The target is a DUF86 domain-containing protein.

Target sequence: MKRTHEDYLNDIVEAITLIEEFTEGMSFEEFRLDKKTQFAVIRALEVIGEASKAIPPEFKELHPEVPWREMARMRDKLIHAYFGVDLRVVWRTIKEDIPRLREIFKGLL

Starting binder: STMDKWDEILERLDKLKEKGKEFYEKLEKREDDDEVDKLREKFMDFVVKQMDINIAAYDAKDKGSEDEEEVEAEKKALEEQEKVLEELKKQ

Computed backbone of the complex, before any changes:
């Protein structure tokens, strides 16, 4: 059965929620030492990137307030974070980009 | 013990990660074309599968899980990803 754009939107919202839950109350130093959380967050960022690519272009045109291009680029962050090179970039994404995306998608859904 | 098996999986994943890093560095030096794009997609799938194995291993260690079926399934998944990387290197 073919997935709809609503399914992909729900995947994005769920991934955002999980990232915030996984890192709630965590400092960067705690994050840097917590491999399990690092992998889980990076995996959720990949879900955001892949789901955003699957959303039809006509839907994206109706919602220019959503940073679709930035979301698709989250996959690129995954490779660098997987190799342990860009943890500060991942942390900034968690603390700055994820809350912004949450507010945007809350208004959209 | 089951914990010893999870530790072995994590050690093998670390080694596989280093081999994957070497492959990715070579792939990044190639000029973009349809073949390179396909390899990049396959490599991404490889990375995702390993993250899933890492998550399962760390979760099992946190819980003190003794689920032998799970550890054997993840070991098989790891062995499959070792083969996937070797096949990617042939391109």
């Amino acid at each position: 059965m073919k997935r709809t754009h609503e399914d992909y939107l729900n995947d994005i919202v769920e991934a955002i929620t999980l990232i915030e839950e996984f890192t709630e109350g965590m400092s960067f130093e705690e994050f840097r030492l917590d491999k399990k959380t690092q992998f889980a967050v990076i995996r959720a960022l990949e879900v955001i990137g892949e789901a955003s690519k699957a959303i039809p272009p006509e839907f994206k045109e109706l919602h220019p307030e959503v940073p679709w291009r930035e979301m698709a680029r989250m996959r690129d962050k995954l490779i660098h974070a997987y190799f342990g090179v860009d943890l500060r970039v991942v942390w900034r994404t968690i603390k700055e980009d994820i809350p912004r995306l949450r507010e945007i998608f809350k208004g959209l859904l | 013990s089951t914990m010893d098996k999870w530790d072995e999986i994590l050690e093998r994943l670390d080694k596989l990660k280093e081999k994957g890093k070497e492959f990715y560095e070579k792939l990044e030096k190639r000029e973009d074309d349809d073949e390179v794009d396909k390899l990049r997609e396959k490599f991404m799938d490889f990375v995702v599968k390993q993250m899933d194995i890492n998550i399962a291993a760390y979760d099992a260690k946190d819980k003190g899980s003794e689920d032998e079926e799970e550890v054997e399934a993840e070991k098989k998944a790891l062995e499959e990803q070792e083969k996937v990387l070797e096949e990617l290197k042939k391109q």

All structures and binding effects here are model predictions, so experiments might tell a different story.

## Valine at 52

Problem: What is the predicted effect of the binder mutation p.Asp52Val on binding?

Solution: Negative. Asp52, on the binder's second helix, forms a salt bridge with target Arg43. Valine has no charge to offer, and the variant cannot be placed reliably on the target. The starting design remains the running best.

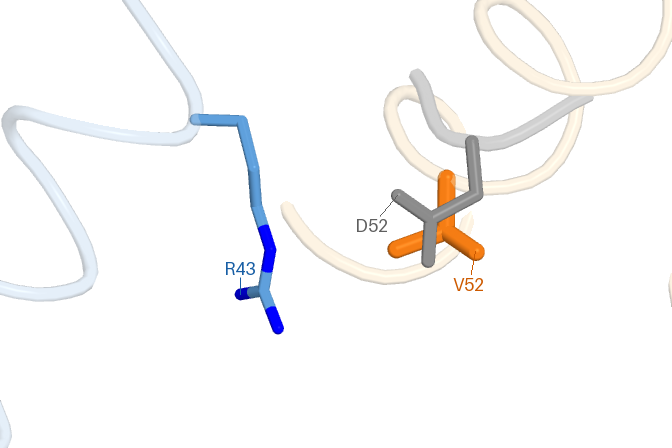
The p.Asp52Val site with target Arg43, showing the old side chain in gray, the new in orange and the target in blue. Throughout, dashed lines are the polar contacts of just the one model drawn; some don't hold up in repeat predictions, and the text doesn't count them.

## Tyrosine at 52

Problem: Is the binder predicted to bind better with p.Asp52Tyr?

Solution: No, worse. Tyrosine can hydrogen bond, yet the binding mode is again uncertain. Both replacements remove the negative charge facing target Arg43, which suggests that the charge matters.

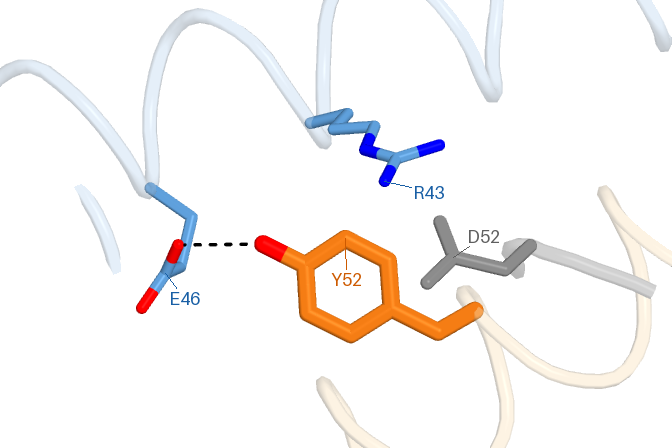
The p.Asp52Tyr site with target Arg43 and Glu46.

## Valine at 44

Problem: What net effect on binding is computed for p.Met44Val?

Solution: Essentially none. Met44, on the binder's second helix, lies against target Arg75, Leu78 and Ile79. The shorter valine reaches only Arg75, so methionine's hydrophobic contacts seem to add little. The mutation is not kept.

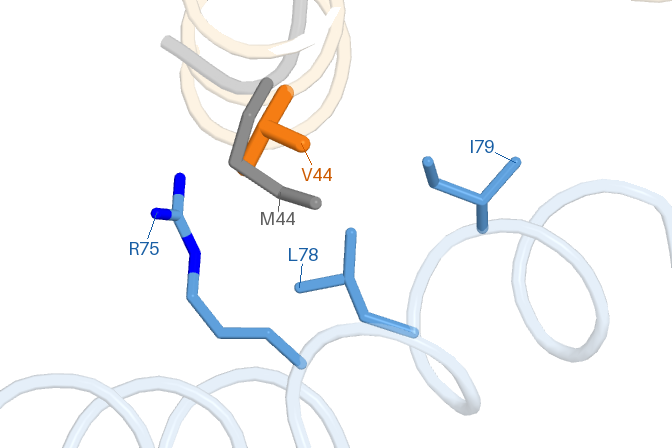
The p.Met44Val site with target Arg75, Leu78 and Ile79.

## Alanine at 47

Problem: Would p.Val47Ala be expected to raise or lower binding?

Solution: Lower it, most likely. Binder Val47, on the second helix, nestles against target Leu78 and Tyr82. With alanine, no dependable complex emerges, perhaps because a lone methyl group leaves this hydrophobic patch underfilled.

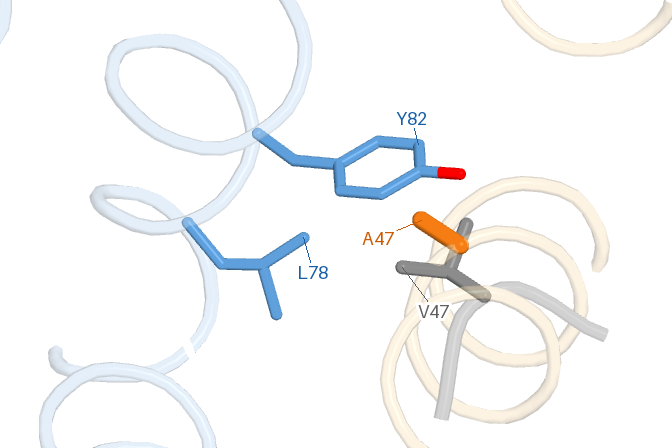
The p.Val47Ala site with target Leu78 and Tyr82.

## Methionine at 50

Problem: How does p.Gln50Met stack up against the running best on predicted binding?

Solution: Roughly level, so it is set aside. On the second helix, methionine preserves glutamine's packing against target Tyr82 but loses its hydrogen bond. Changes elsewhere may balance out: binder Lys17 and Glu41 gain polar links to the target's Tyr82 backbone and Lys53, while binder Tyr24 and Tyr58 lose touch with target Phe83 and Lys36, respectively.

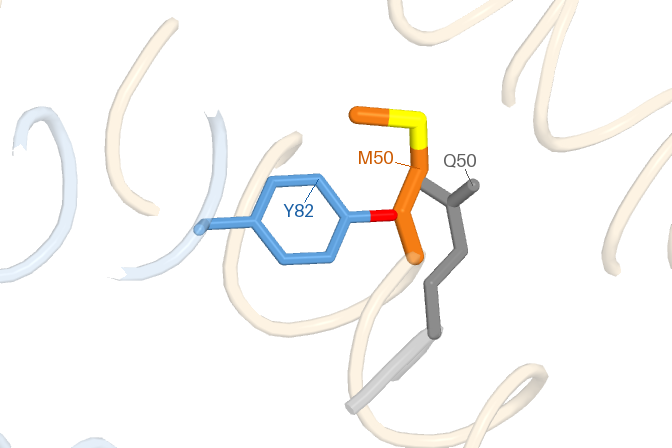
The p.Gln50Met site with target Tyr82.

## Glutamine at 54

Problem: What is the modelled effect of p.Asn54Gln on binding?

Solution: Negative. Asn54, on the binder's second helix, rests against target Phe39. Glutamine carries the same amide one carbon farther out, yet leaves the binder's placement in doubt. Space here may be tight.

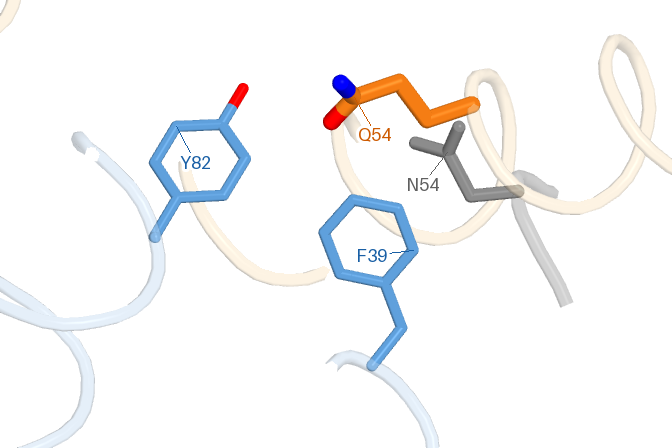
The p.Asn54Gln site with target Phe39 and Tyr82.

## Proline at 17

Problem: Is predicted binding better with p.Lys17Pro?

Solution: No, about the same, so lysine stays. Lys17, on the binder's first helix, touches target Tyr82 and Phe83. Proline retains only Tyr82, while binder Asp52 gains packing against target Arg43. Proline usually strains a helix, but no net penalty shows here.

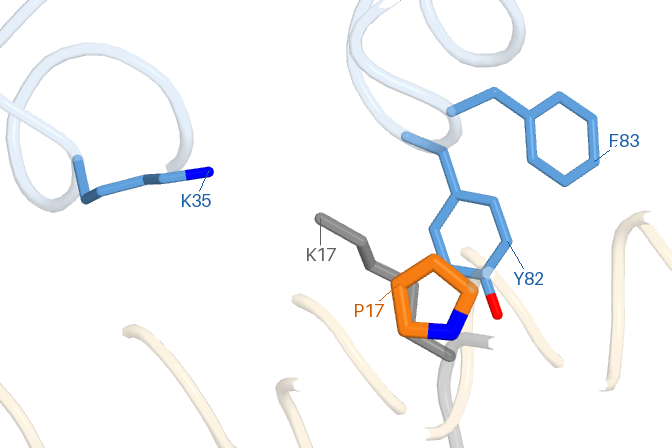
The p.Lys17Pro site with target Lys35, Tyr82 and Phe83.

## Tryptophan at 41

Problem: What net effect on binding is predicted for p.Glu41Trp?

Solution: A net loss. Glu41, on the binder's second helix, forms a salt bridge with target Arg75. Tryptophan yields no trustworthy arrangement of the two proteins, and either the lost charge or the added bulk could be responsible.

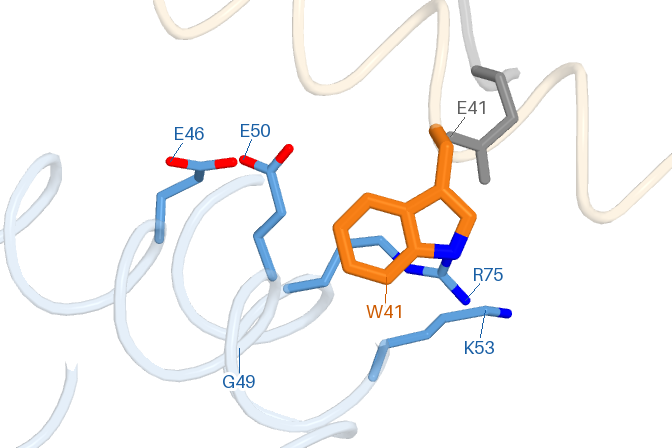
The p.Glu41Trp site with target Glu46, Glu50, Lys53 and Arg75.

## Isoleucine at 47

Problem: Should we expect p.Val47Ile to raise or lower binding?

Solution: Neither; binding would likely be unchanged. Isoleucine meets target Leu78 and Tyr82 just as valine does. The extra carbon apparently fits without helping, and valine stays.

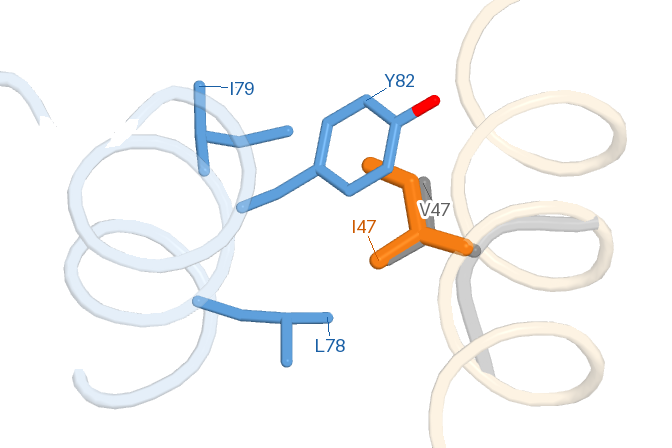
The p.Val47Ile site with target Leu78, Ile79 and Tyr82.

## Phenylalanine at 50

Problem: Where does p.Gln50Phe stand against the running best on computed binding?

Solution: Behind it. Phenylalanine cannot supply glutamine's hydrogen bond to target Tyr82, and the complex becomes uncertain. Methionine gives up that bond at no net cost, so the rigid, bulky ring is the likelier trouble.

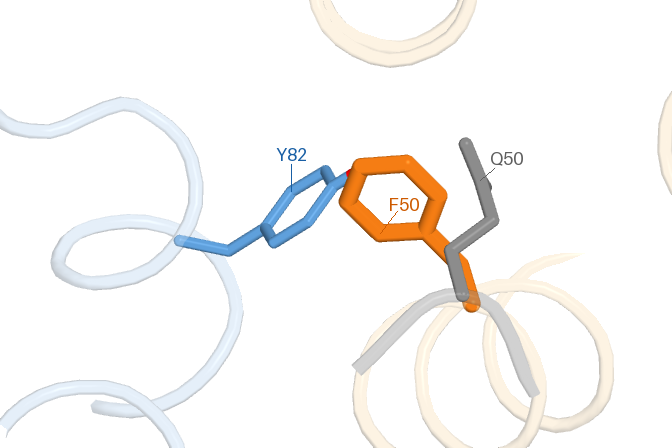
The p.Gln50Phe variant laid onto the running best's pose, with target Tyr82.

## Arginine at 51

Problem: How does p.Met51Arg affect predicted binding?

Solution: Negatively. Met51, on the binder's second helix, sits among target Ile42, Leu78 and Tyr82. The arginine variant finds no convincing fit, plausibly because burying a charge in this hydrophobic patch, near target Arg43, is costly.

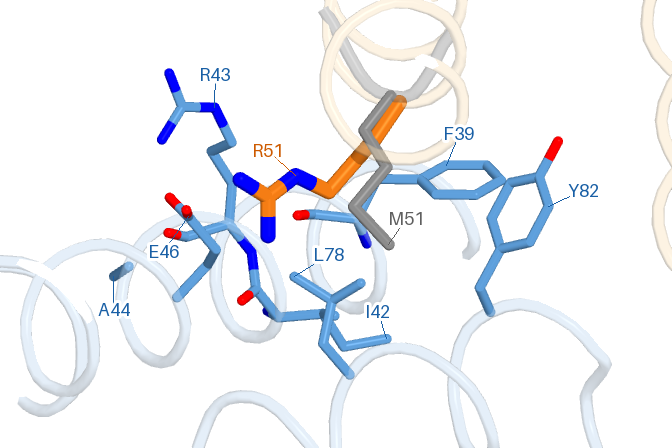
The p.Met51Arg variant laid onto the running best's pose, with target Phe39, Ile42, Arg43, Leu78 and Tyr82.

## Glutamine at 17

Problem: Is the binder expected to bind better with p.Lys17Gln?

Solution: Yes, far better, and this variant becomes the running best. Glutamine loses lysine's contact with target Phe83 but stays against Tyr82 and hydrogen bonds to its backbone. Binder Asp45 also gains a salt bridge with target Arg75, and binder Asp52 and Ile55 gain packing against target Arg43. A neutral amide may suit this aromatic surface better than a charge does. The backbone bond is probably not the whole explanation, since Lys17 makes one in p.Gln50Met without a net gain.

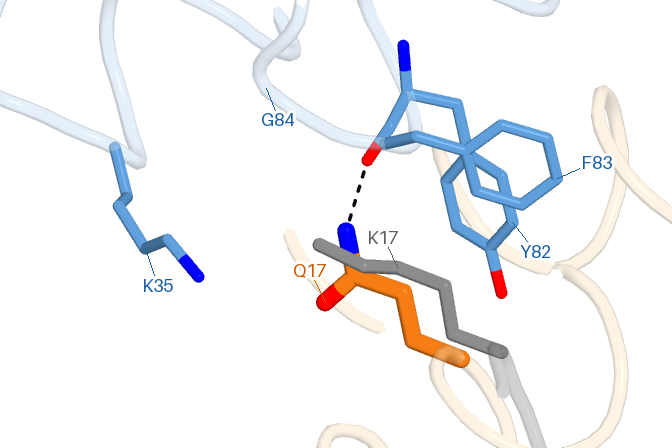
The p.Lys17Gln site with target Lys35, Tyr82, Phe83 and Gly84.

## Aspartate at 41

Problem: What is the computed net effect on binding of adding p.Glu41Asp to the running best?

Solution: A net loss. The salt bridge to target Arg75 disappears, and aspartate makes no lasting contact with the target. It has glutamate's charge but, being one carbon shorter, apparently lacks the reach.

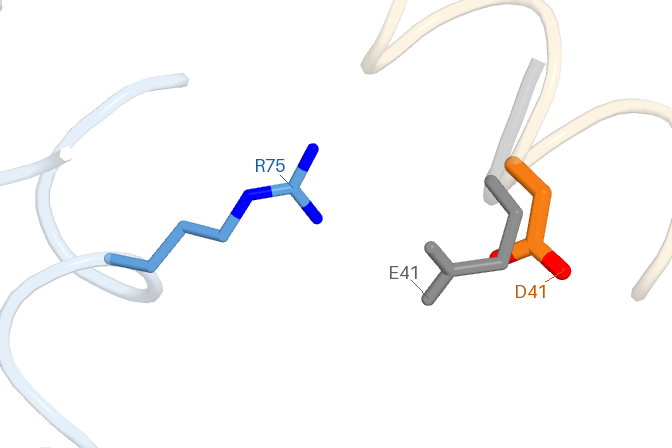
The p.Glu41Asp site with target Arg75.

## Glutamine at 16

Problem: Would p.Leu16Gln be expected to raise or lower binding?

Solution: Lower it, most likely by a lot. Both leucine and glutamine at this first-helix position only graze target Tyr82, so the contacts do not explain the drop. Leucine may help hold the binder's own helices together.

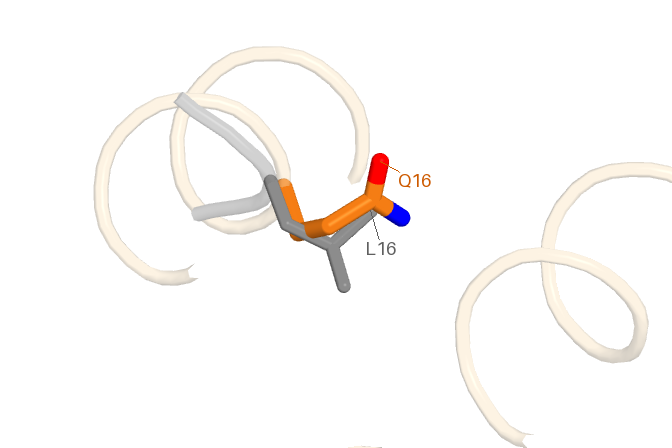
The p.Leu16Gln site, with no target residue near enough to draw.

## Serine at 50

Problem: How does p.Gln50Ser compare with the running best on modelled binding?

Solution: It falls behind. In this running best, Gln50 simply leans on target Tyr82, as does serine. Binder Gln17 gains contact with target Phe83, but binder Asp45 loses its salt bridge to target Arg75, and binder Ile55 parts from target Ala40. The smaller side chain may let the interface shift unfavorably.

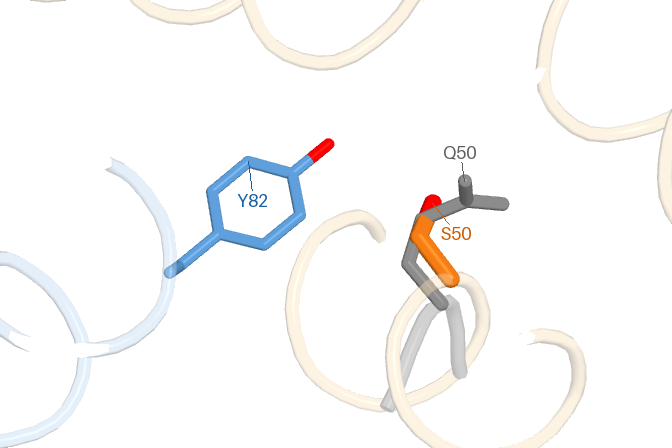
The p.Gln50Ser site with target Tyr82.

## Tyrosine at 54

Problem: Briefly, what is the predicted effect of p.Asn54Tyr on binding?

Solution: Strongly negative. Tyrosine still touches target Phe39, and binder Gln17 picks up target Phe83, but binder Tyr58 loses its own contact with Phe39. The new ring may crowd out its neighbor, consistent with glutamine also being too large here.

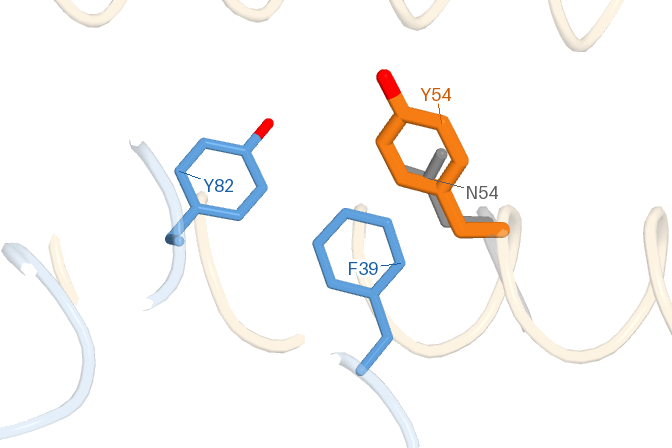
The p.Asn54Tyr site with target Phe39 and Tyr82.

## Isoleucine at 47, alongside Gln17

Problem: With binder Gln17 in place, is predicted binding better with p.Val47Ile?

Solution: No, about the same. Isoleucine adds target Ile79 to valine's partners, Leu78 and Tyr82, and binder Gln17 reaches target Phe83. More contact need not mean a better design, and valine again stays.

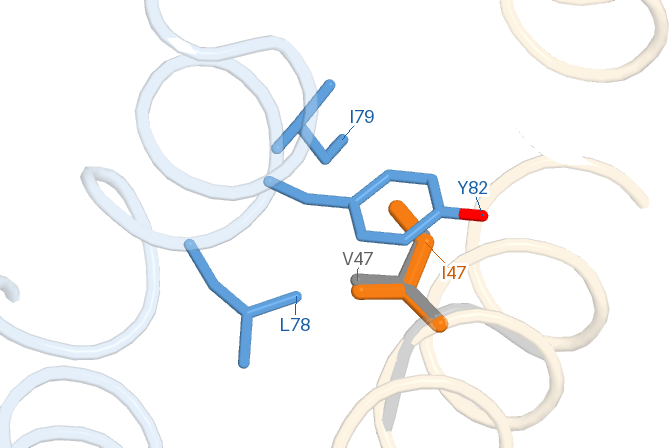
The p.Val47Ile site with target Leu78, Ile79 and Tyr82.

## Histidine at 44

Problem: What net effect on binding is modelled for p.Met44His?

Solution: A net gain, and the mutation joins the running best. Histidine keeps methionine's contacts with target Arg75 and Leu78, trades Ile79 for Glu46, and hydrogen bonds to both Glu46 and Arg75. Binder Gln17 gains target Phe83, while binder Asp45 loses its salt bridge to Arg75. A ring that can donate and accept hydrogen bonds probably suits these charged neighbors better than methionine or valine does.

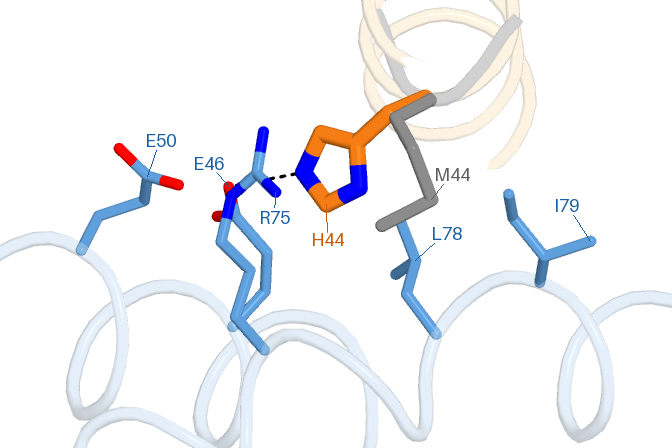
The p.Met44His site with target Glu46, Glu50, Arg75, Leu78 and Ile79.

## Leucine at 51

Problem: Relative to the running best, would p.Met51Leu be expected to raise or lower binding?

Solution: Raise it, most likely, and the mutation is kept. Leucine retains methionine's contacts with target Phe39, Ile42, Arg43 and Leu78, giving up Tyr82. Binder Asp14 gains a salt bridge with target Lys35, while binder His44 loses its hydrogen bond to target Glu46. Leucine is hydrophobic, unlike arginine, and less flexible than methionine, so it may settle into this patch at lower cost.

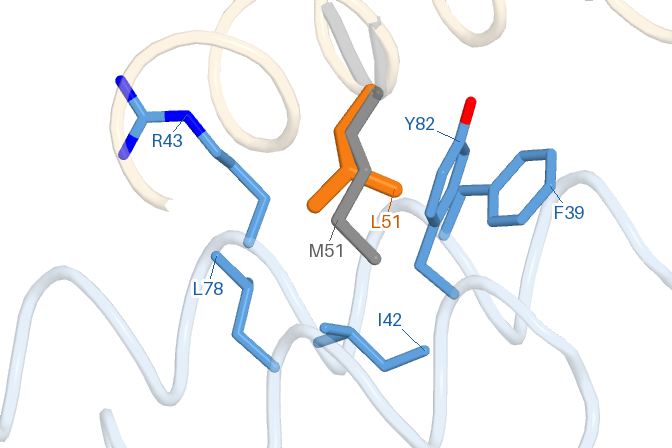
The p.Met51Leu site with target Phe39, Ile42, Arg43, Leu78 and Tyr82.

## What this target wants

The overall best design is p.Lys17Gln + p.Met44His + p.Met51Leu. It is predicted to bind far better than the starting design, with a confidently modelled interface.

Final binder: STMDKWDEILERLDKLQEKGKEFYEKLEKREDDDEVDKLREKFHDFVVKQLDINIAAYDAKDKGSEDEEEVEAEKKALEEQEKVLEELKKQ

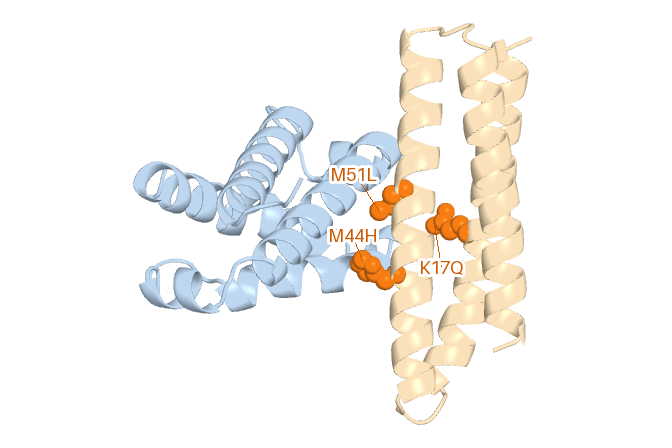
The final complex, with the target in pale blue, the binder in pale orange and the mutated side chains as orange spheres.

The predictions favor a binder whose second helix covers the target's hydrophobic surface at Phe39, Ile42, Leu78 and Tyr82, using leucine at binder position 51 and valine or isoleucine at 47. Alongside, they favor glutamine at 17, bonded to the backbone of target Tyr82. Binder Lys21, Tyr24 and Phe43 cover target Phe83, though no variant tests them.

Around this patch, the favored side chains complement the target's charges: binder Asp52 for target Arg43, and binder Glu41 and His44 for target Arg75. Binder Asp14, Asp59 and Asp62, also untested, form salt bridges with target Lys35 or Lys36.

Size appears to matter too, with asparagine preferred at binder position 54 and glutamine or methionine at 50. The predictions argue against enlarging 54, placing phenylalanine or serine at 50, shrinking 47, putting arginine at 51, removing the acid at 41 or 52, or shortening it at 41. They also favor keeping binder Leu16, even though it hardly meets the target.